# Mutations in a nanobody designed against a DUF370 domain-containing protein

The target was a DUF370 domain-containing protein from Paenisporosarcina.

Target sequence: MYVVIGKLVVVKYSEILTILDFREIKDEKERDEWLQKSQTQSLVEKPRVKSLVVTPLLTYASPLSPQNIVKKINLISGSIPFK

Starting nanobody, numbered sequentially along the chain rather than by an antibody scheme: QVQLQESGGGLVQAGGSLRLSCAASERISDRYSMGWFRQGPGKEREFAAAINANGDLTYYADSVKGRFTISRDNDKNTVYLQMNSLKPDDTAVYYCAAARAGKSTIILGEPLYAYWGQGTQVTVSS

Here is the predicted structure of the unmutated complex.
């Protein structure tokens, strides 16, 4: 099952290792280090990043908060069709 | 170093309930994302539930969603797993785990947890 974490970008949510709240990282050097990592794909520009969605292969810098991403996953998992 | 001790396991009939507790040796209320993992007979350990340090963000594996509730009591330095509507497939050793994280960050991946309890056995009979 997949969750949308930014414009047109989806992630298999069983592969998410952590959803970091980027707004809690106050040190600008640390913020830049996260965004400059080779495995980081920035979905939006730095001022709009709210979370880092970390998977084994890639880290996504997402405009959605950790709260919003978990809410979206919960809605998706509740939509499995009944027969 | 954080030391974790689970309790509350035991034998329960299918459809029954149990509440697991995880007592921590240090204050976890402002710096630790907490999780519950379980390992059934002959299976790999798997994620069950997680809660952030603030306690306002919870996440569940699909297999337990709607039946299990993770919570934390900062005054008692304890994390709980309320398990309802138990099934034989829920039979496992349940482990509490802790990872340092920001207050609103949630940790889900097993490799990111640095501190683990010894586990408590839950057996669900049919």

Nothing was measured in a laboratory; every structure and outcome came from a computational prediction.

Variant 1. The first mutation was T to I at position 105, in CDR3 of the binder. The threonine had rested against target L20 and hydrogen-bonded to the backbone of target D21. The change was predicted to destabilize the complex greatly, and the starting design remained the current lead. The model could not place the variant reliably. Isoleucine keeps threonine's branched shape but is larger and has no hydroxyl, so added bulk or lost polarity may have been responsible.

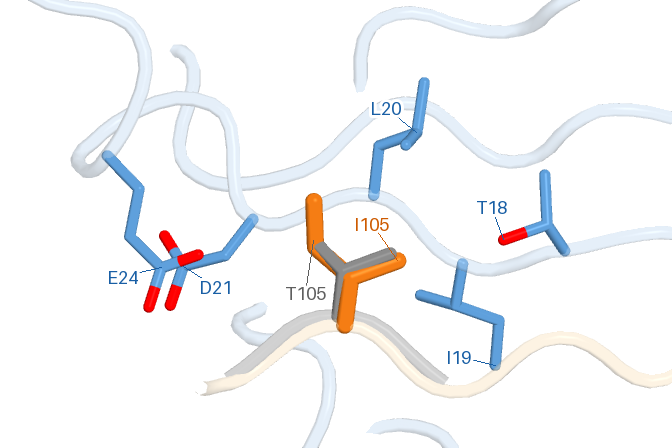
T to I at position 105, overlaid on the earlier pose near target L20, D21 and E24, with the old side chain gray, the new one orange and target residues blue. The close-ups each come from a single predicted structure, whose polar contacts are dashed; the description keeps to bonds found in a majority of the models.

Variant 2. L to G at position 108 removed a CDR3 side chain that lay against target I16, at a residue whose backbone paired with that of target L17. By the model, this variant was far less likely to bind, and its position on the target was uncertain. Glycine can form the same backbone bond, but it probably left I16 uncovered and made the strand-like pairing too flexible.

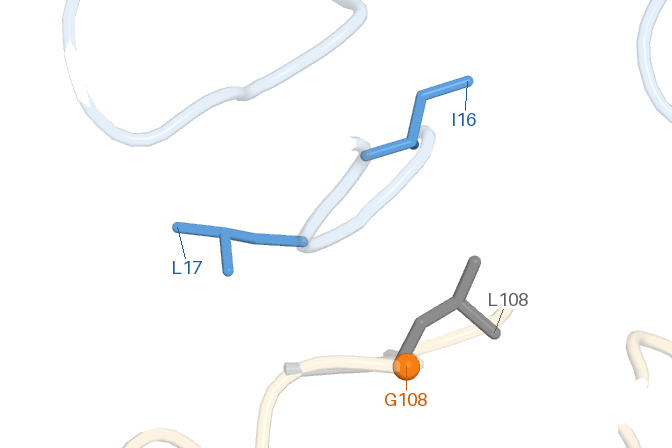
L to G at position 108, beside target I16 and L17.

Variant 3. The CDR3 serine exchanged in S to P at position 104 had touched target D21 and hydrogen-bonded to target E24 through both backbone and side chain. The variant came out behind in the prediction, with no dependable binding geometry. Proline lacks a backbone NH to offer a carboxylate, and its ring restricts the loop's shape; either could have disturbed the contact with E24.

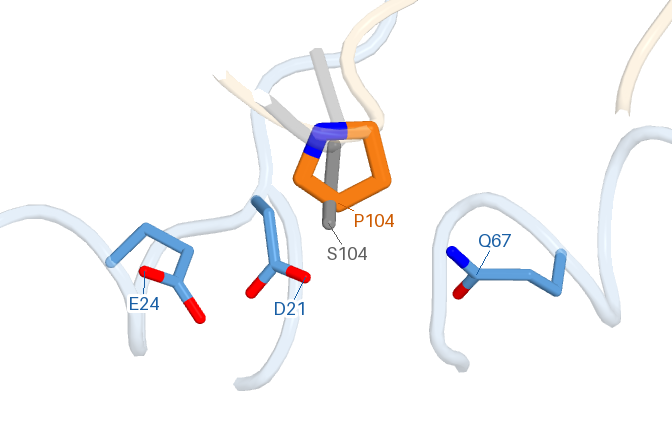
S to P at position 104, with target D21, E24 and Q67.

Variant 4. T to K at position 105 put a long, positively charged side chain where threonine had met target L20 and the D21 backbone. The result was far inferior by the score, and no clear arrangement of the complex emerged. Although target D21 and E24 are acidic, a nearby positive charge evidently did not compensate. Together with the isoleucine result, this suggested a site suited to a small residue.

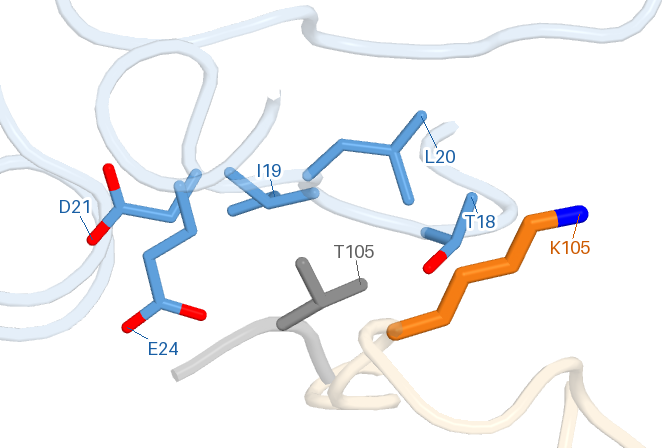
T to K at position 105, near target L20, D21 and E24.

Variant 5. In CDR2, L to W at position 57 replaced a leucine that sat against P66, Q67 and V70 of a target helix. A large destabilization was predicted, and the model did not settle on a binding mode. Tryptophan is also hydrophobic, but its broad, rigid rings may not have fitted the space that leucine occupied.

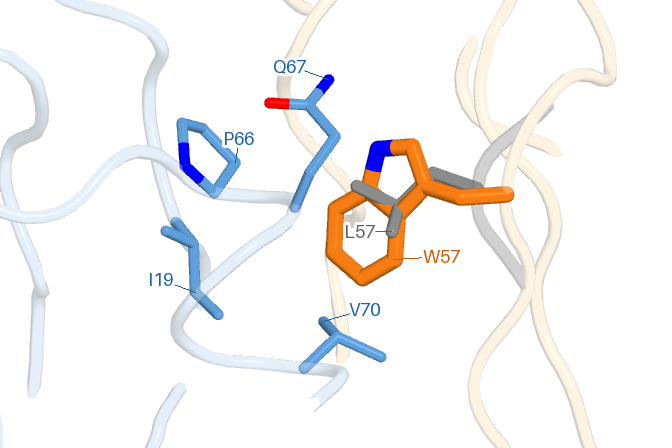
L to W at position 57, superimposed on the earlier pose with target I19, P66, Q67 and V70.

Variant 6. L to F at position 57 placed a smaller aromatic residue at the same contact with target P66, Q67 and V70. This variant fell far behind the current lead in the prediction and could not be positioned with confidence. The two aromatic results suggested that shape mattered at this helix, beyond hydrophobicity alone.

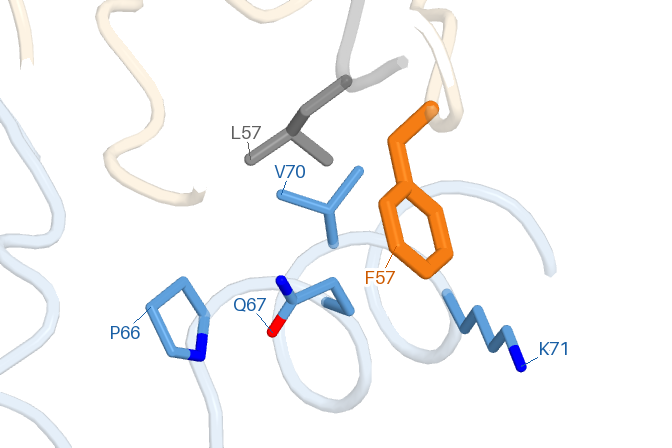
L to F at position 57, facing target P66, Q67, V70 and K71.

Variant 7. Two CDR3 mutations were combined: S to I at position 104 and I to V at position 106. The serine had contacted target D21 and E24, while the isoleucine's backbone had bonded to target T18 and I19. The pair was much less likely to bind, by the model, and gave no trustworthy structure of the complex. A bulky nonpolar group beside two acids was a plausible cause, but the shorter side chain at 106 could also have contributed.

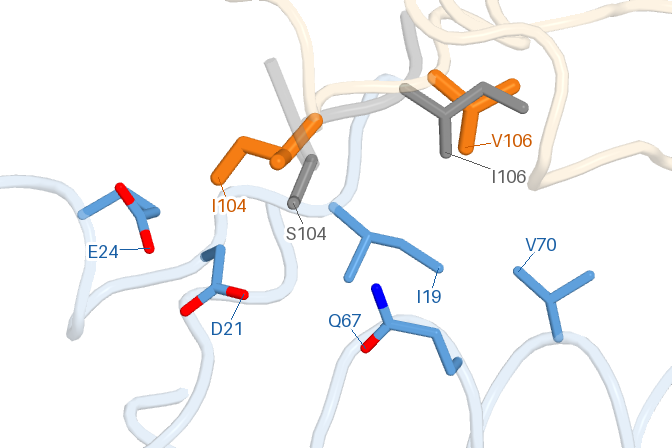
S to I at position 104 and I to V at position 106, among target I19, D21, E24, Q67 and V70.

Variant 8. L to I at position 57 was paired with T to V at position 105. The old residues had touched the target helix at P66, Q67 and V70, and target L20 and D21, respectively. By the score, the variant was greatly inferior, and its placement was unresolved. Both mutations roughly preserved size, so the shifted branch point at 57, the missing hydroxyl at 105, or both may have mattered.

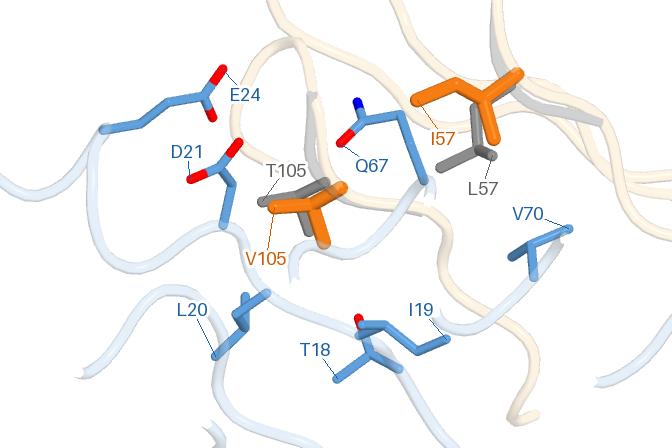
L to I at position 57 and T to V at position 105, laid over the earlier pose with target L20, D21, Q67 and V70.

Variant 9. S to I at position 104 and T to V at position 105 altered neighbors that had together contacted target L20, D21 and E24. The combination was predicted to be strongly destabilizing, leaving no reliable contacts to inspect. It put nonpolar groups in place of two hydroxyls along an acidic stretch of the target, a likely mismatch, although the two effects could not be separated.

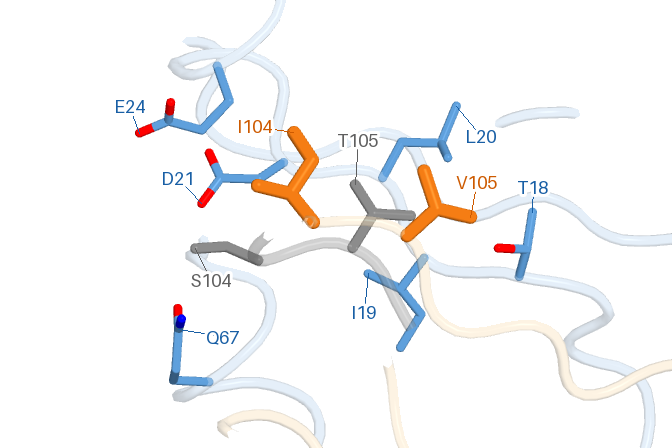
S to I at position 104 and T to V at position 105, alongside target L20, D21 and E24.

Variant 10. G to R at position 109 added a large side chain to a CDR3 residue that had made a backbone-to-backbone hydrogen bond with target L17. The variant was less likely to bind, according to the model, which found no convincing orientation for it. Glycine may have allowed a close approach or a backbone turn that arginine could not easily match.

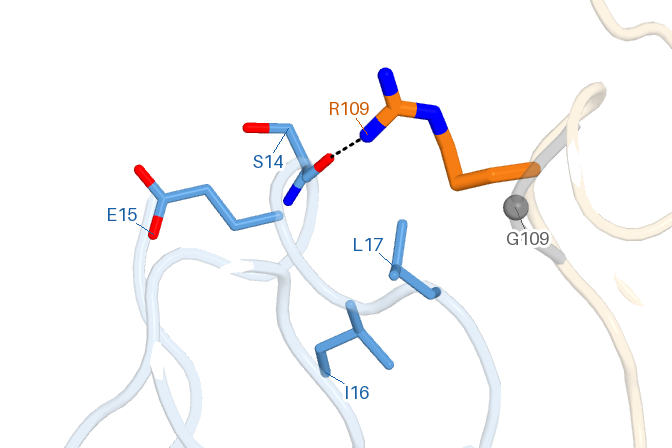
G to R at position 109, next to target S14, E15, I16 and L17.

Variant 11. K to R at position 103 exchanged one basic residue for another in CDR3, where the lysine's backbone had hydrogen-bonded to target E24. This variant came out far ahead in the prediction and became the current lead. Arginine kept the backbone bond, and binder framework residue D62 gained a hydrogen bond to target S77. The arginine side chain made no new target contact, so the local contacts did not explain the size of the gain.

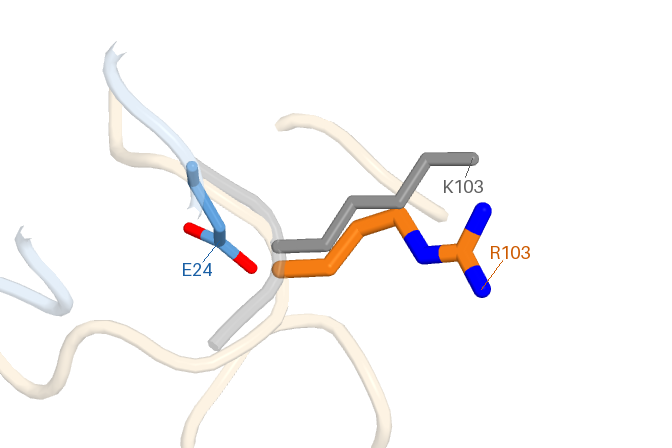
K to R at position 103, with target E24.

Variant 12. On the new lead, L to M at position 57 was combined with I to L at position 106. L57 had lain against target P66, Q67 and V70, and the I106 backbone had bonded to target T18 and I19. The variant was far inferior by the score and was not kept. Both new residues nevertheless retained these contacts. Subtler differences in fit may have been involved, but the contacts identified neither a cause nor the mutation responsible.

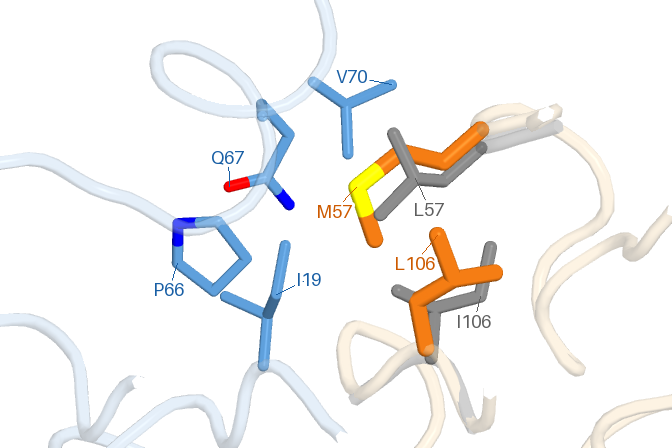
L to M at position 57 and I to L at position 106, near target I19, P66, Q67 and V70.

Variant 13. R to S at position 103 and G to T at position 109 changed residues whose backbones had bonded to target E24 and L17, respectively. The prediction put this pair well behind the current lead, without a well-defined complex. It removed the favorable arginine and also added a side chain where glycine had already been preferred to arginine. Either change could account for the loss.

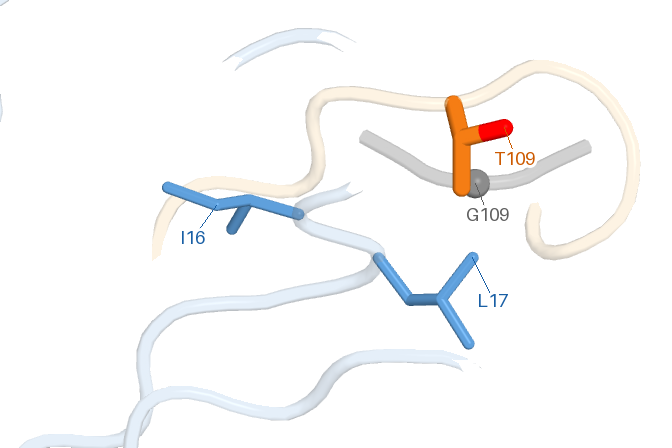
G to T at position 109, beside target I16 and L17.

Variant 14. L to Q at position 57 accompanied L to F at position 112. The first leucine had contacted target P66, Q67 and V70, and the second, in CDR3, had covered target L17 and T18. Binding was much less likely, by the model, and the binder's location was in doubt. A polar amide may have suited the helix poorly, or the aromatic ring may have crowded the target strand.

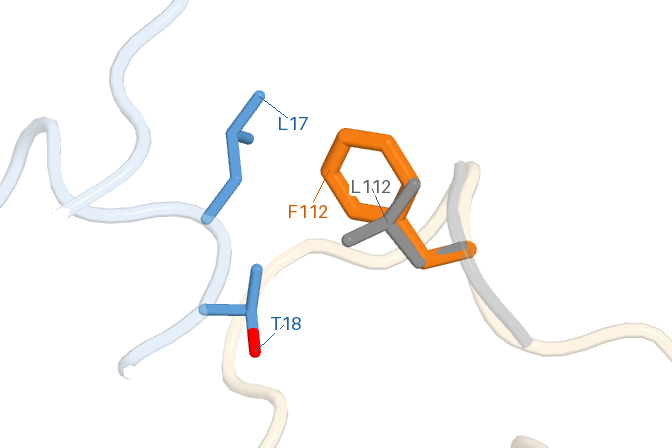
L to F at position 112, overlaid on the earlier pose with target L17 and T18.

Variant 15. This variant carried L to K at position 57, the contact with target P66, Q67 and V70, and G to S at position 102, where the CDR3 glycine had only grazed target E24. The mutations were predicted to destabilize the complex severely, and no credible binding mode was found. A charge against proline and valine seemed the likelier problem, given the other results at 57, but the serine was not tested alone.

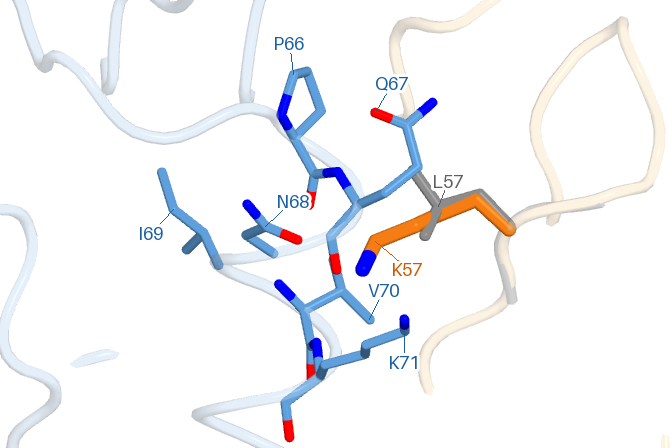
L to K at position 57, superimposed on the earlier pose near target P66, Q67, V70 and K71.

Variant 16. S to D at position 104 was made together with I to M at position 107. The serine had sat by target D21 and E24, whereas the isoleucine had only brushed target L17 and T18. The variant scored as markedly inferior, with an indeterminate pose. Repulsion between the new aspartate and the two target acids was a reasonable explanation, though an effect of the methionine could not be excluded.

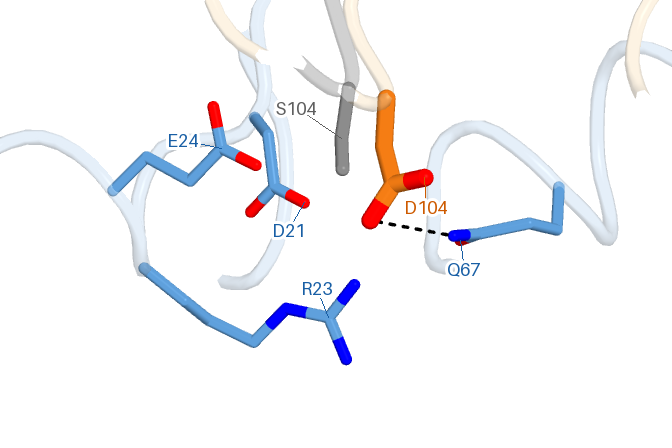
S to D at position 104, among target D21, R23, E24 and Q67.

Variant 17. G to K at position 102 introduced a basic side chain where glycine had made only marginal contact with target E24. It was predicted to stabilize the complex and was carried forward, with R103, as the current lead. The lysine packed against E24. Relative to the previous lead, binder Y59, D62 and K65 also gained packing on target V70, Y13 and S77, respectively. The added surface and a positive charge near target acids probably helped seat the binder.

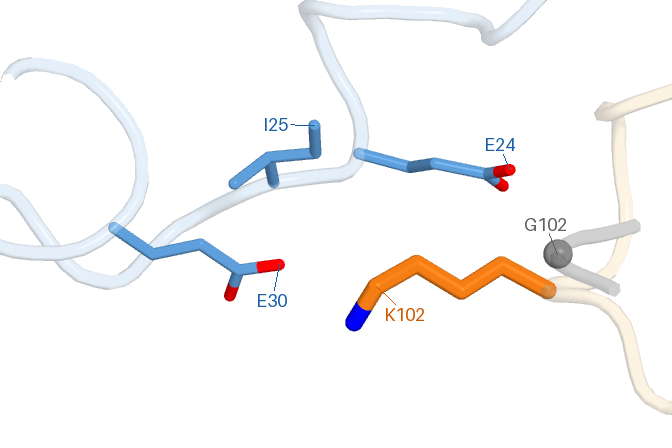
G to K at position 102, with target E24, I25 and E30.

Variant 18. S to A at position 33 removed a hydroxyl from a CDR1 residue that had no persistent contact with the target. The variant came out about level in the prediction, and the current lead was retained. Alanine made no steady contact either. Binder K65 lost its packing on target S77, and binder T105 lost its contacts with target L20 and D21, which suggested that these contacts could vary at little cost.

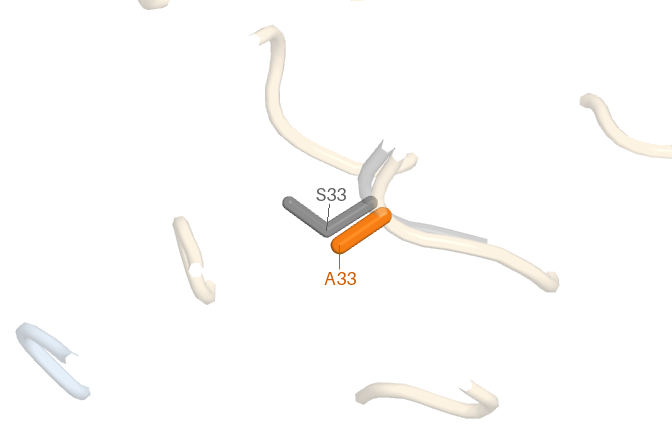
S to A at position 33, with no target residue close enough to draw.

Variant 19. N to G at position 54, in CDR2, was combined with S to G at position 104. The asparagine had made no lasting target contact; in the current lead, the serine touched target D21 and bonded to target E24 through its backbone. By the model, the variant was more likely to bind, and both mutations were kept. G104 preserved the backbone bond but no longer touched D21, while G54 made no steady contact. Binder K102 gained a salt bridge with target E30, and binder T105 lost its bond to the D21 backbone. Extra flexibility may have let CDR3 reach E30, although neither glycine could be credited separately.

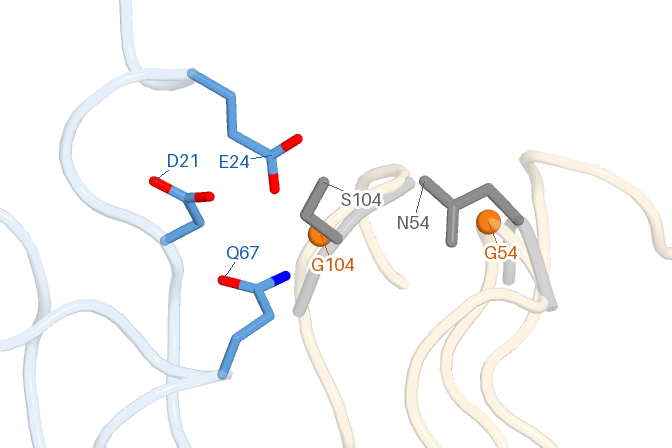
S to G at position 104 and N to G at position 54, with target D21, E24 and Q67.

Variant 19 was the best design overall, coming out far ahead of the start with a confidently predicted interface. It carried N to G at position 54, G to K at 102, K to R at 103 and S to G at 104.

Final sequence: QVQLQESGGGLVQAGGSLRLSCAASERISDRYSMGWFRQGPGKEREFAAAINAGGDLTYYADSVKGRFTISRDNDKNTVYLQMNSLKPDDTAVYYCAAARAKRGTIILGEPLYAYWGQGTQVTVSS

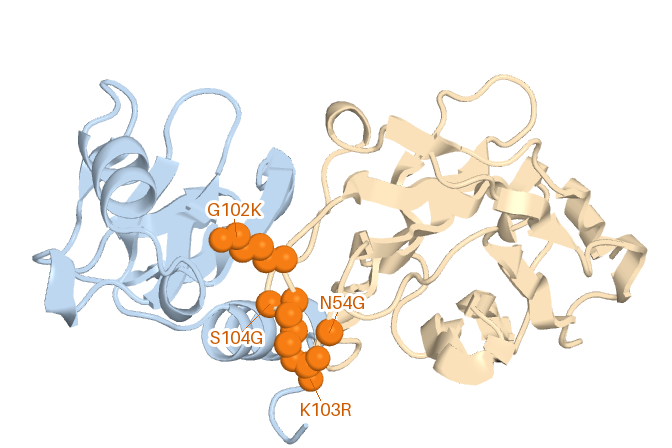
The whole final complex, with the target pale blue, the binder pale orange and the side chains that differ from the start as orange spheres.

Along target I16 to L20, the predictions favored backbone pairing by binder I106, L108 and G109, with leucines at 108 and 112 covering the target strand. They disfavored removing the side chain at 108 or adding one at 109. Position 105 was best left as a small, polar threonine, which in the final model touched target L20 and hydrogen-bonded to target E24.

Near target D21, E24 and E30, the predictions favored lysine at binder position 102 and arginine at 103, although R103 had no steady target contact in the final model. Position 104 suited a very small residue able to bond to E24 through its backbone. Proline was disfavored there, as were combinations containing isoleucine or aspartate. Positive charge was not useful everywhere, as lysine at 105 and arginine at 109 showed.

At the target helix, the predictions favored leucine at binder position 57 against P66, Q67 and V70. Aromatic replacements were strongly disfavored, and so was every pair of mutations that changed this residue. Three unmutated binder residues completed the modelled interface: Y59 packed against target V70 and I73, D62 hydrogen-bonded to target Y13, and K65 hydrogen-bonded to target N74 and S77.